Scientist: The target is a sulfite reductase from Desulfobacterales, or possibly one domain of it: MAEATFQGKTFTIDEDGFLEDYETGKCEEWIQFVKDQEGIDELNDEHRKVLNVLQDYYEKNGIAPMVRVLSKVTKFKLKHIYELFPSGPGKGACKMAGLPKPTGCV

The starting design is a 91-residue minibinder: QNLVKARRRLTEKTITVEISAKRKVRIKEMEVFFFIEDDDDDDEIFVEFNFTVDKNGSKTFTFDLKKKIKKKDLDKVKVFVFLYGVEILNQ

Here is the predicted structure of the unmutated complex.
């Protein structure tokens, strides 16, 4: 268990840099922290759509959606998701959304 | 920790994915995506369900592409493998 600090706010993170606790640690500061790690200049409406879909799905189901489901609901192809999030749907988008590390990322 | 690893091979007509595991596991679903960089909409998805990989073993899947990939484009292909529902089977 480790900590990260960004803009005066402290986050508890796992060994891969994901939030340990979604409900207590998710916030705009976390999103901005991961955005900076990804080298993304500014988040646009398409970024926000992906994040909202991930958060809504996780809140309802307790797990991240399959990539196929994320692509279907957002109407973005996987290629476009990689254009938006250079580290991809798991290490990029799910991390930024405050979700725990997806178990199926190989 | 790399309980499960994926190795992938690409030809002009096929994608082969080899899943290896350190422990005996059951995998509920595998998604295999590919796309070609700098190309429009050539991406495809392949899905396999409910398979087991033995401890220190592997399982290989070969997928036929709908469209032949030109030889010059092979190094522009990105292949991604996602596994869901990975369960360690005891022993």
């Amino acid at each position: 268990m480790a900590e990260a600090t960004f803009q005066g706010k402290t986050f508890t993170i796992d060994e891969d840099g994901f939030l340990e606790d979604y409900e207590t640690g998710k916030c705009e500061e976390w999103i901005q922290f991961v955005k900076d790690q990804e080298g993304i200049d500014e988040l646009n409406d398409e970024h926000r759509k992906v994040l909202n879909v991930l958060q809504d799905y996780y809140e309802k189901n307790g797990i991240a959606p399959m990539v196929r489901v994320l692509s279907k609901v957002t109407k973005f192809k996987l290629k476009h998701i990689y254009e938006l999030f250079p580290s991809g749907p798991g290490k990029g988008a799910c991390k930024m959304a405050g979700l725990p590390k997806p178990t199926g990322c190989v | 920790q790399n309980l499960v690893k994926a190795r992938r091979r690409l030809t002009e007509k096929t994608i082969t994915v080899e899943i290896s595991a350190k422990r005996k596991v059951r995998i509920k679903e595998m998604e295999v995506f590919f796309f070609i960089e700098d190309d429009d909409d050539d991406d495809e998805i392949f899905v396999e369900f409910n398979f087991t990989v033995d401890k220190n073993g592997s399982k290989t899947f070969t997928f036929d592409l709908k469209k032949k990939i030109k030889k010059k484009d092979l190094d522009k292909v990105k292949v991604f493998v996602f596994l869901y529902g990975v369960e360690i089977l005891n022993q």

Where is the site?

Colleague: It spans the target's helical V67, R68, L78, K79, Y82 and P89, and loop residues M66, K77 and G104 to V106. All structures and binding outcomes here are computed, not measured.

Scientist: Mutated residues are always the binder's, and their partners the target's. Take F35I, D43S and Y84I. F35 rests on K79, D43 grazes K77, and Y84 lies against M66 while hydrogen-bonding to V67's backbone. Does this mutant disrupt association?

Colleague: Yes, association is predicted to suffer, so the start remains the working design. No reliable pose emerges. Losing the aromatic rings may be responsible.

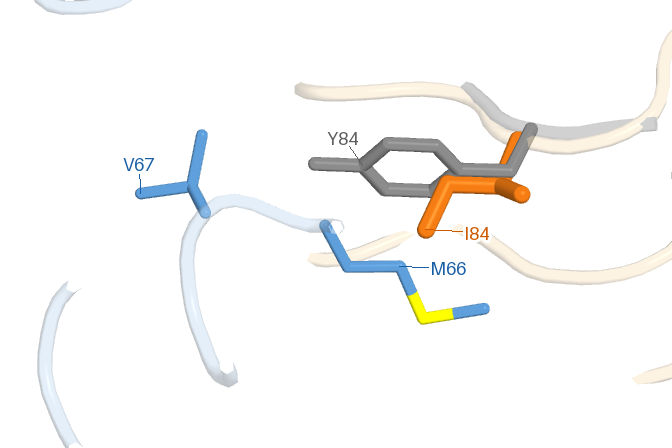
Y84I overlaid on the earlier pose near target M66 and V67, with the old side chain gray, the new orange and target residues blue. Each close-up shows one of several predicted models, with close polar atoms joined by dashes; the text goes by what most predictions agree on, which may be fewer bonds.

Scientist: Do E31P, I36L and F80Y make it stickier? E31 lies along R68, forming a salt bridge and a backbone hydrogen bond. I36 brushes K79, and F80 meets Y82.

Colleague: No, far less sticky in the prediction, with no dependable placement. Proline removes the charge and probably distorts the strand.

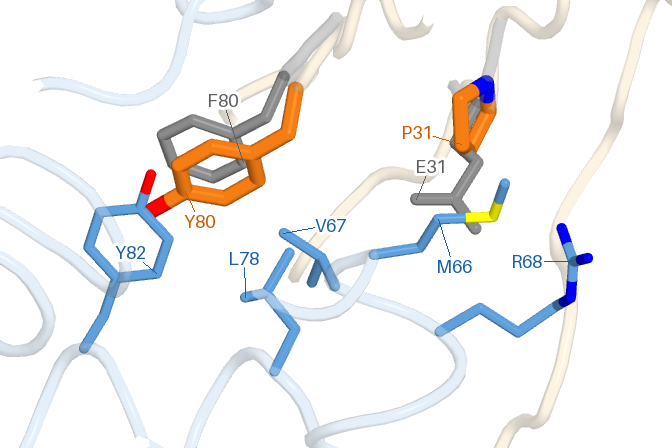
E31P and F80Y overlaid on the earlier pose near target R68 and Y82.

Scientist: Is binding worse or better with F33W, F35W and D39T? Strand residue F33 covers V67, R68 and L78. In the loop, F35 touches K79 and D39's backbone hydrogen-bonds to it.

Colleague: Far better, as predicted, and this becomes the working design. W33 and T39 keep those contacts, while W35 also reaches L78 and Y82. Binder D41 now bonds to K79, and D43 engages K77 and L78. Larger rings plausibly cover this hydrophobic patch more fully, though no mutation earns sole credit.

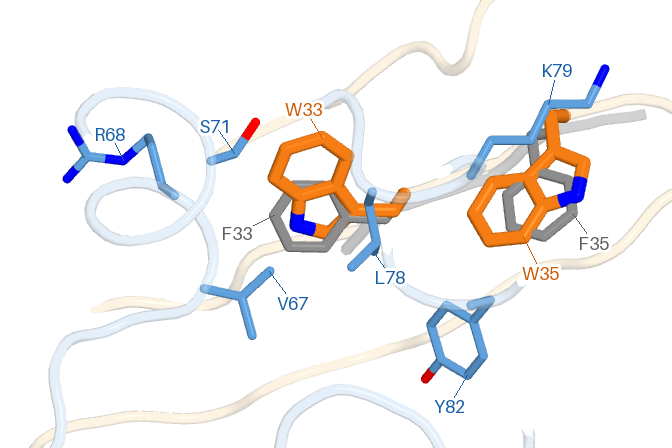
F33W and F35W beside target V67, R68, L78, K79 and Y82.

Scientist: What is your verdict on L83V? L83 touches V106 and pairs backbone to backbone with G104.

Colleague: A predicted help, and it is carried forward. Both contacts persist, although binder D42 leaves K77. The contacts don't explain the gain, but valine's preference for strands might.

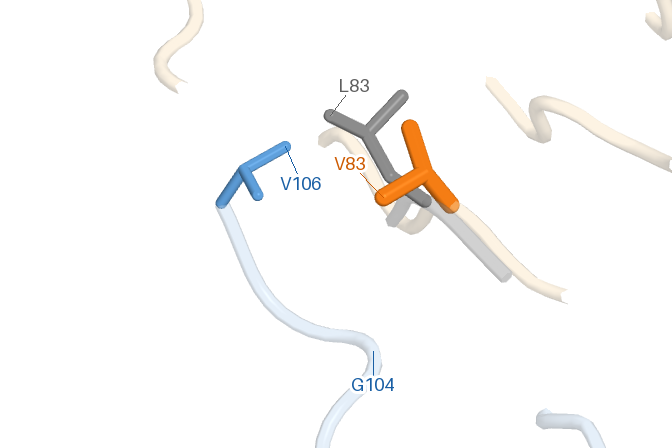
L83V beside target G104 and V106.

Scientist: Loop residue D41 hydrogen-bonds to K79 through its backbone. Would D41G bind less well than the working design?

Colleague: Yes, less well in the model. G41 only skims K77 and K79. Binder E37 and D42 pick up contacts, but D43 loses K77 and L78. Glycine probably loosens the loop, and it removes an acid near the lysines.

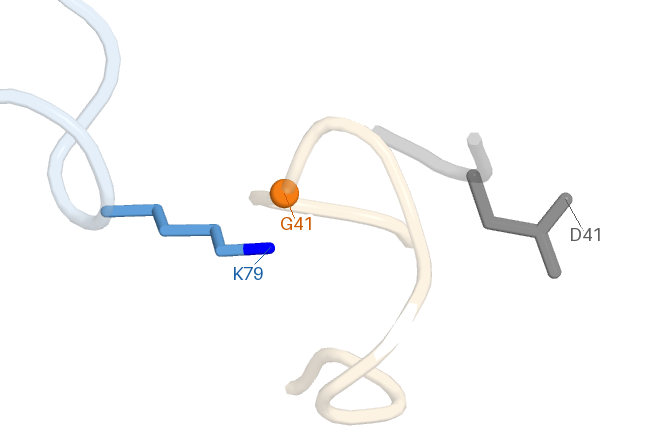
D41G near target K79, with the old binder overlaid on the new pose.

Scientist: Does D41G disrupt association when joined by K5S and T52I, at strand positions without steady contacts?

Colleague: Yes, predicted association weakens. S5 hardly reaches V106, I52 makes no lasting contact, and binder V83 settles against G104. D41's bond and D43's hold on K77 and L78 vanish again, suggesting the same loop problem.

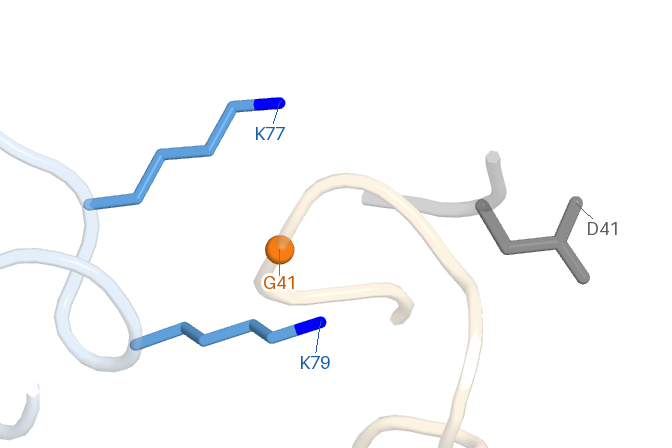
D41G near target K77 and K79, with the old binder overlaid on the new pose.

Scientist: Do I45L, L65P and F80P make it stickier? Strand residue I45 leans on R68. In the loops, L65 has no steady partner and F80 touches Y82.

Colleague: Yes, predicted stickier, giving a new working design. L45 and P80 keep their partners, and P65 stays clear. Binder I36 and T39 gain hydrogen bonds to K79, while D43 loses some packing. The prolines may stiffen their loops.

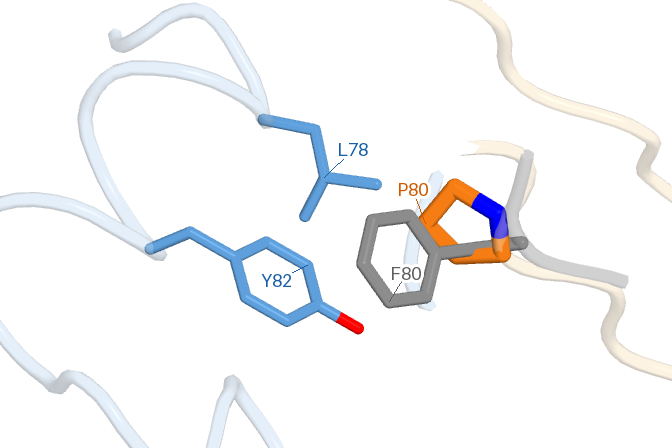
F80P beside target L78 and Y82.

Scientist: Worse or better with W33E, W35Q and L45Q? The tryptophans span V67, R68, L78, K79 and Y82, and L45 touches R68.

Colleague: Far worse, by prediction, with no trustworthy pose. Polar side chains presumably cannot replace that hydrophobic cover.

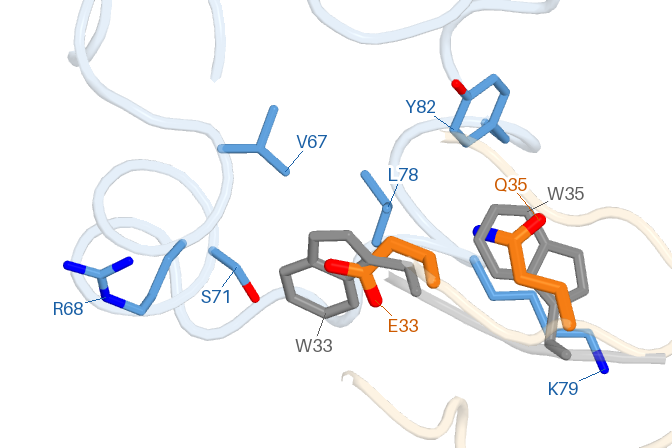
W35Q and W33E with target V67, R68, L78, K79 and Y82.

Scientist: Your verdict on V4A, E31D and D43S? V4 touches V106, E31 grips R68, and D43 lies against K77 and bonds to the L78 and K79 backbone.

Colleague: A predicted hindrance. D31 keeps only the salt bridge, A4 and S43 scarcely reach the target, and binder F82 loses G104. The shorter side chains seem to lack reach.

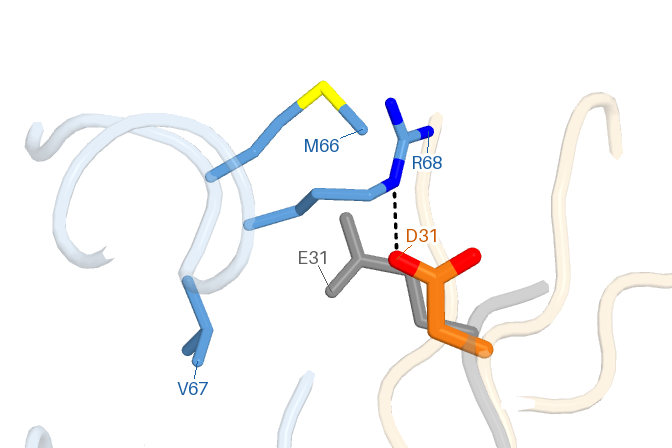
E31D beside target M66, V67 and R68.

Scientist: Would W33M bind less well? W33 sits over V67, R68 and L78.

Colleague: Yes, far less well in the model. M33 keeps V67 and L78 but misses R68. Binder W35 loses L78, and D43 trades K77 for L78. Hydrophobicity alone seems insufficient: a broad ring probably supports both the arginine and the neighboring contacts.

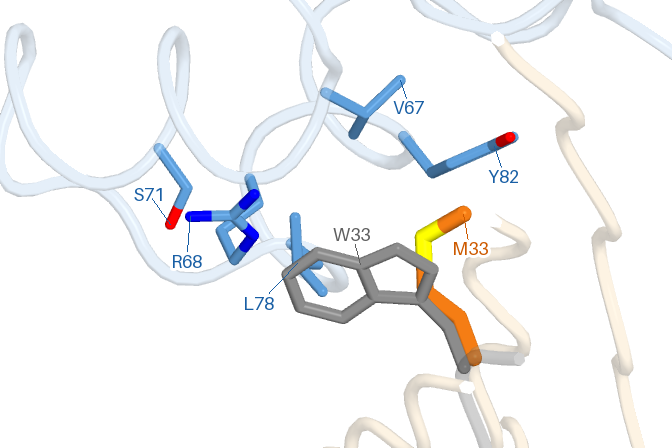
W33M beside target V67, R68 and L78.

Scientist: Do R8N, F82R and Y84E disrupt association? R8 bonds to V106's backbone, F82 nestles against V67, P89, G104 and C105, and Y84 holds M66 and V67.

Colleague: Yes, severely in the prediction, leaving the pose uncertain. Charges likely suit this largely nonpolar surface poorly.

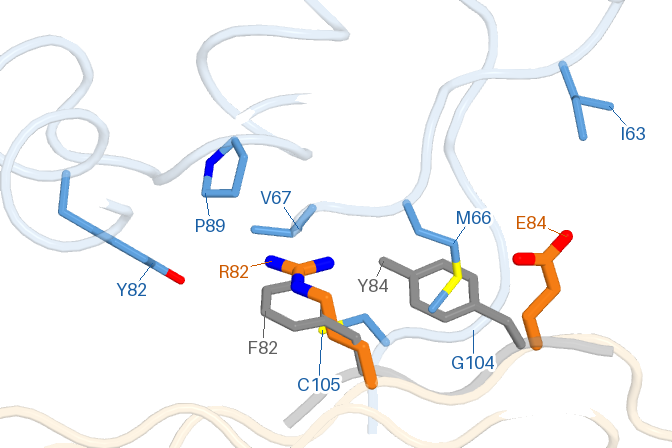
F82R and Y84E with target M66, V67, P89, G104 and C105.

Scientist: Is it stickier with R8Q, E31R and Y84L, replacing partners of V106, R68 and M66 respectively?

Colleague: No, predicted to be far less sticky, without a credible pose. R31 would probably repel R68, and leucine lacks tyrosine's hydroxyl for hydrogen bonding.

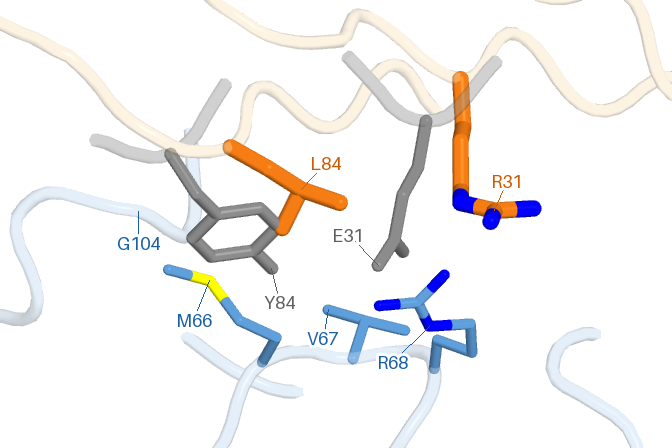
E31R and Y84L with target M66, V67 and R68.

Scientist: Worse or better with A6P, R8N and F82W? A6 and R8 contact V106 from the first strand, and F82 sits by V67 and P89.

Colleague: Worse, the model says. P6 still touches V106, W82 adds G90 and P102, and binder Y84 reaches G104. But N8 disengages, and binder V81 loses its backbone pairing and packing with V106, which may outweigh the gains.

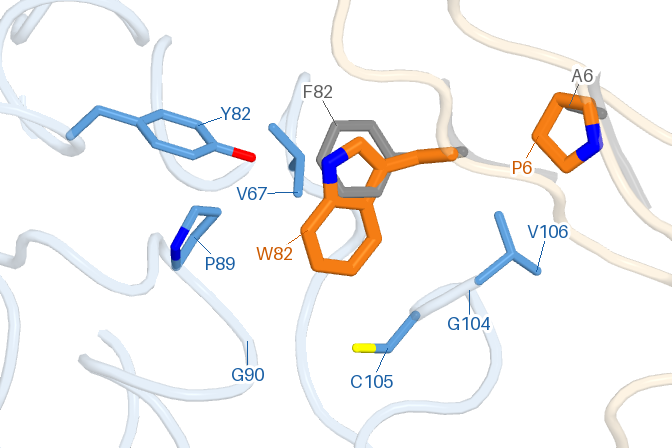
F82W and A6P beside target V67, P89, G90 and V106.

Scientist: And your verdict on R8F, E29Y and F82W? R8 and F82 have those same partners, while E29 touches M66 and forms a salt bridge with R68.

Colleague: A hindrance, as modelled. Y29 keeps M66 but offers R68 a neutral hydrogen bond. W82 spreads out again, F8 finds no steady partner, and binder V81 stops packing against V106. Either the larger ring or the missing arginine could be loosening that end.

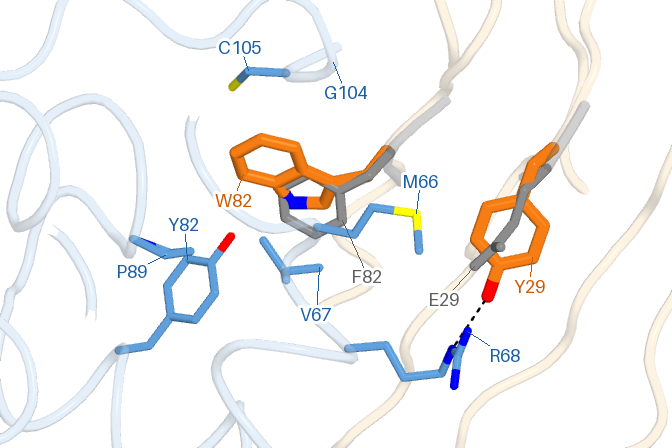
F82W and E29Y beside target M66, V67, R68 and P89.

Scientist: Would E29L, W35L and D43P bind less well? E29 pairs with R68, W35 covers L78, K79 and Y82, and D43 holds K77 to K79.

Colleague: Yes, predicted binding falls sharply and no pose is convincing. Losing acids near basic target residues, along with a large ring, is the likely cause.

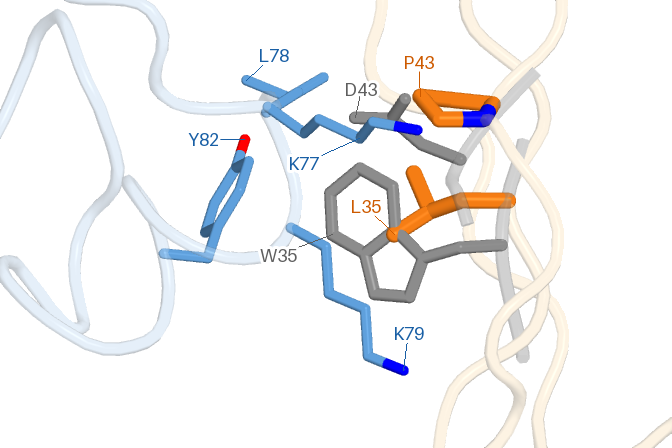
W35L and D43P with target K77, L78, K79 and Y82.

Scientist: Do E31K, D43N and Y84F disrupt association? The originals engage R68, the K77 to K79 stretch, and M66 with V67.

Colleague: Yes, greatly in the model. K31 puts a positive charge beside R68, N43 disengages, and F84 keeps M66 without the V67 bond. Binder E29 loses its salt bridge and W33 slips off V67 and R68, despite new contacts with L78 and K101. Repulsion probably contributes.

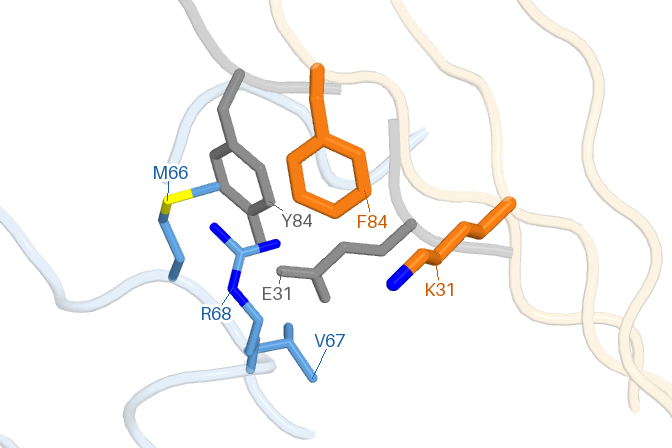
E31K and Y84F beside target M66, V67 and R68.

Scientist: Do A6K, E31I and F82L make it stickier? A6 touches V106, E31 holds R68, and F82 fits against V67 and P89.

Colleague: No, much less sticky by prediction, with the placement unresolved. Isoleucine cannot form the salt bridge, lysine may crowd V106, and leucine may underfill the ring's space.

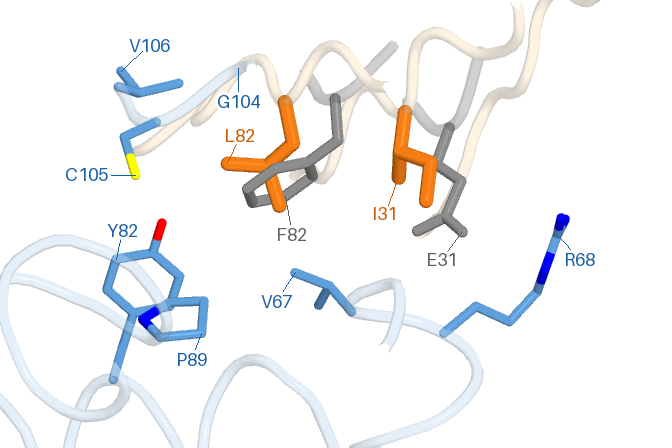
F82L and E31I with target V67, R68 and P89.

Scientist: Worse or better with V4H, E31Q and I36A? V4 meets V106, E31 pairs with R68, and I36's backbone bonds to K79.

Colleague: Worse, as computed. H4 and A36 preserve their contacts, but Q31 only grazes M66, V67 and R68. Glutamine is glutamate's size, which points to the missing charge.

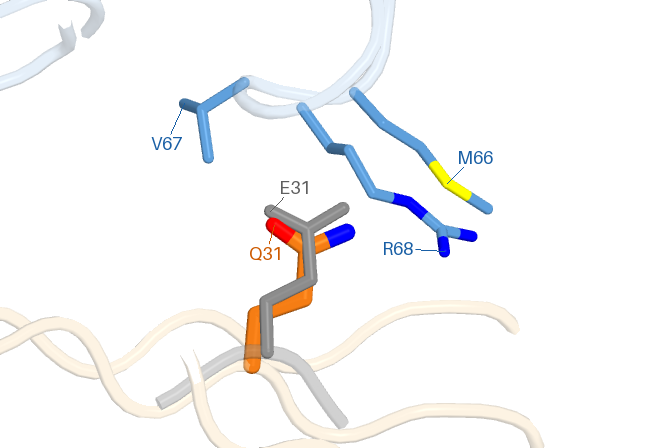
E31Q beside target M66, V67 and R68.

Scientist: Which design is best overall?

Colleague: The one carrying F33W, F35W, D39T, L83V, I45L, L65P and F80P, predicted to bind far better than the start: QNLVKARRRLTEKTITVEISAKRKVRIKEMEVWFWIEDTDDDDELFVEFNFTVDKNGSKTFTFDPKKKIKKKDLDKVKVPVFVYGVEILNQ

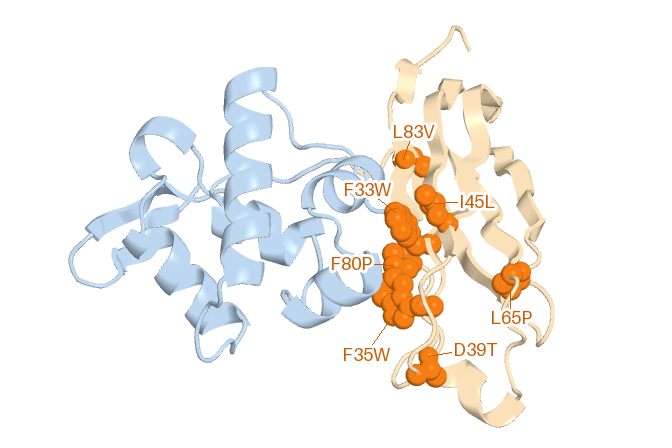
The final complex, with the target pale blue, the binder pale orange and changed side chains as orange spheres.

Scientist: What does this target want from a binder?

Colleague: The predictions favor tryptophans at binder positions 33 and 35 over the target's V67, L78 and Y82, and glutamates at 29 and 31 facing R68. They favor an acidic loop, including D41 and D43, along target K77 to K79. Binder F82 suits the patch by P89, and Y84 bonds to V67. Binder V81 and V83 pair with the backbone of target V106 and G104, supported by V4, A6 and R8.

They disfavor methionine at 33 and glycine at 41. From combined mutants, and so less certainly, they also argue against shortening, neutralizing or reversing the charge of E31, putting charges in place of the aromatic rings, and enlarging F82 while giving up R8.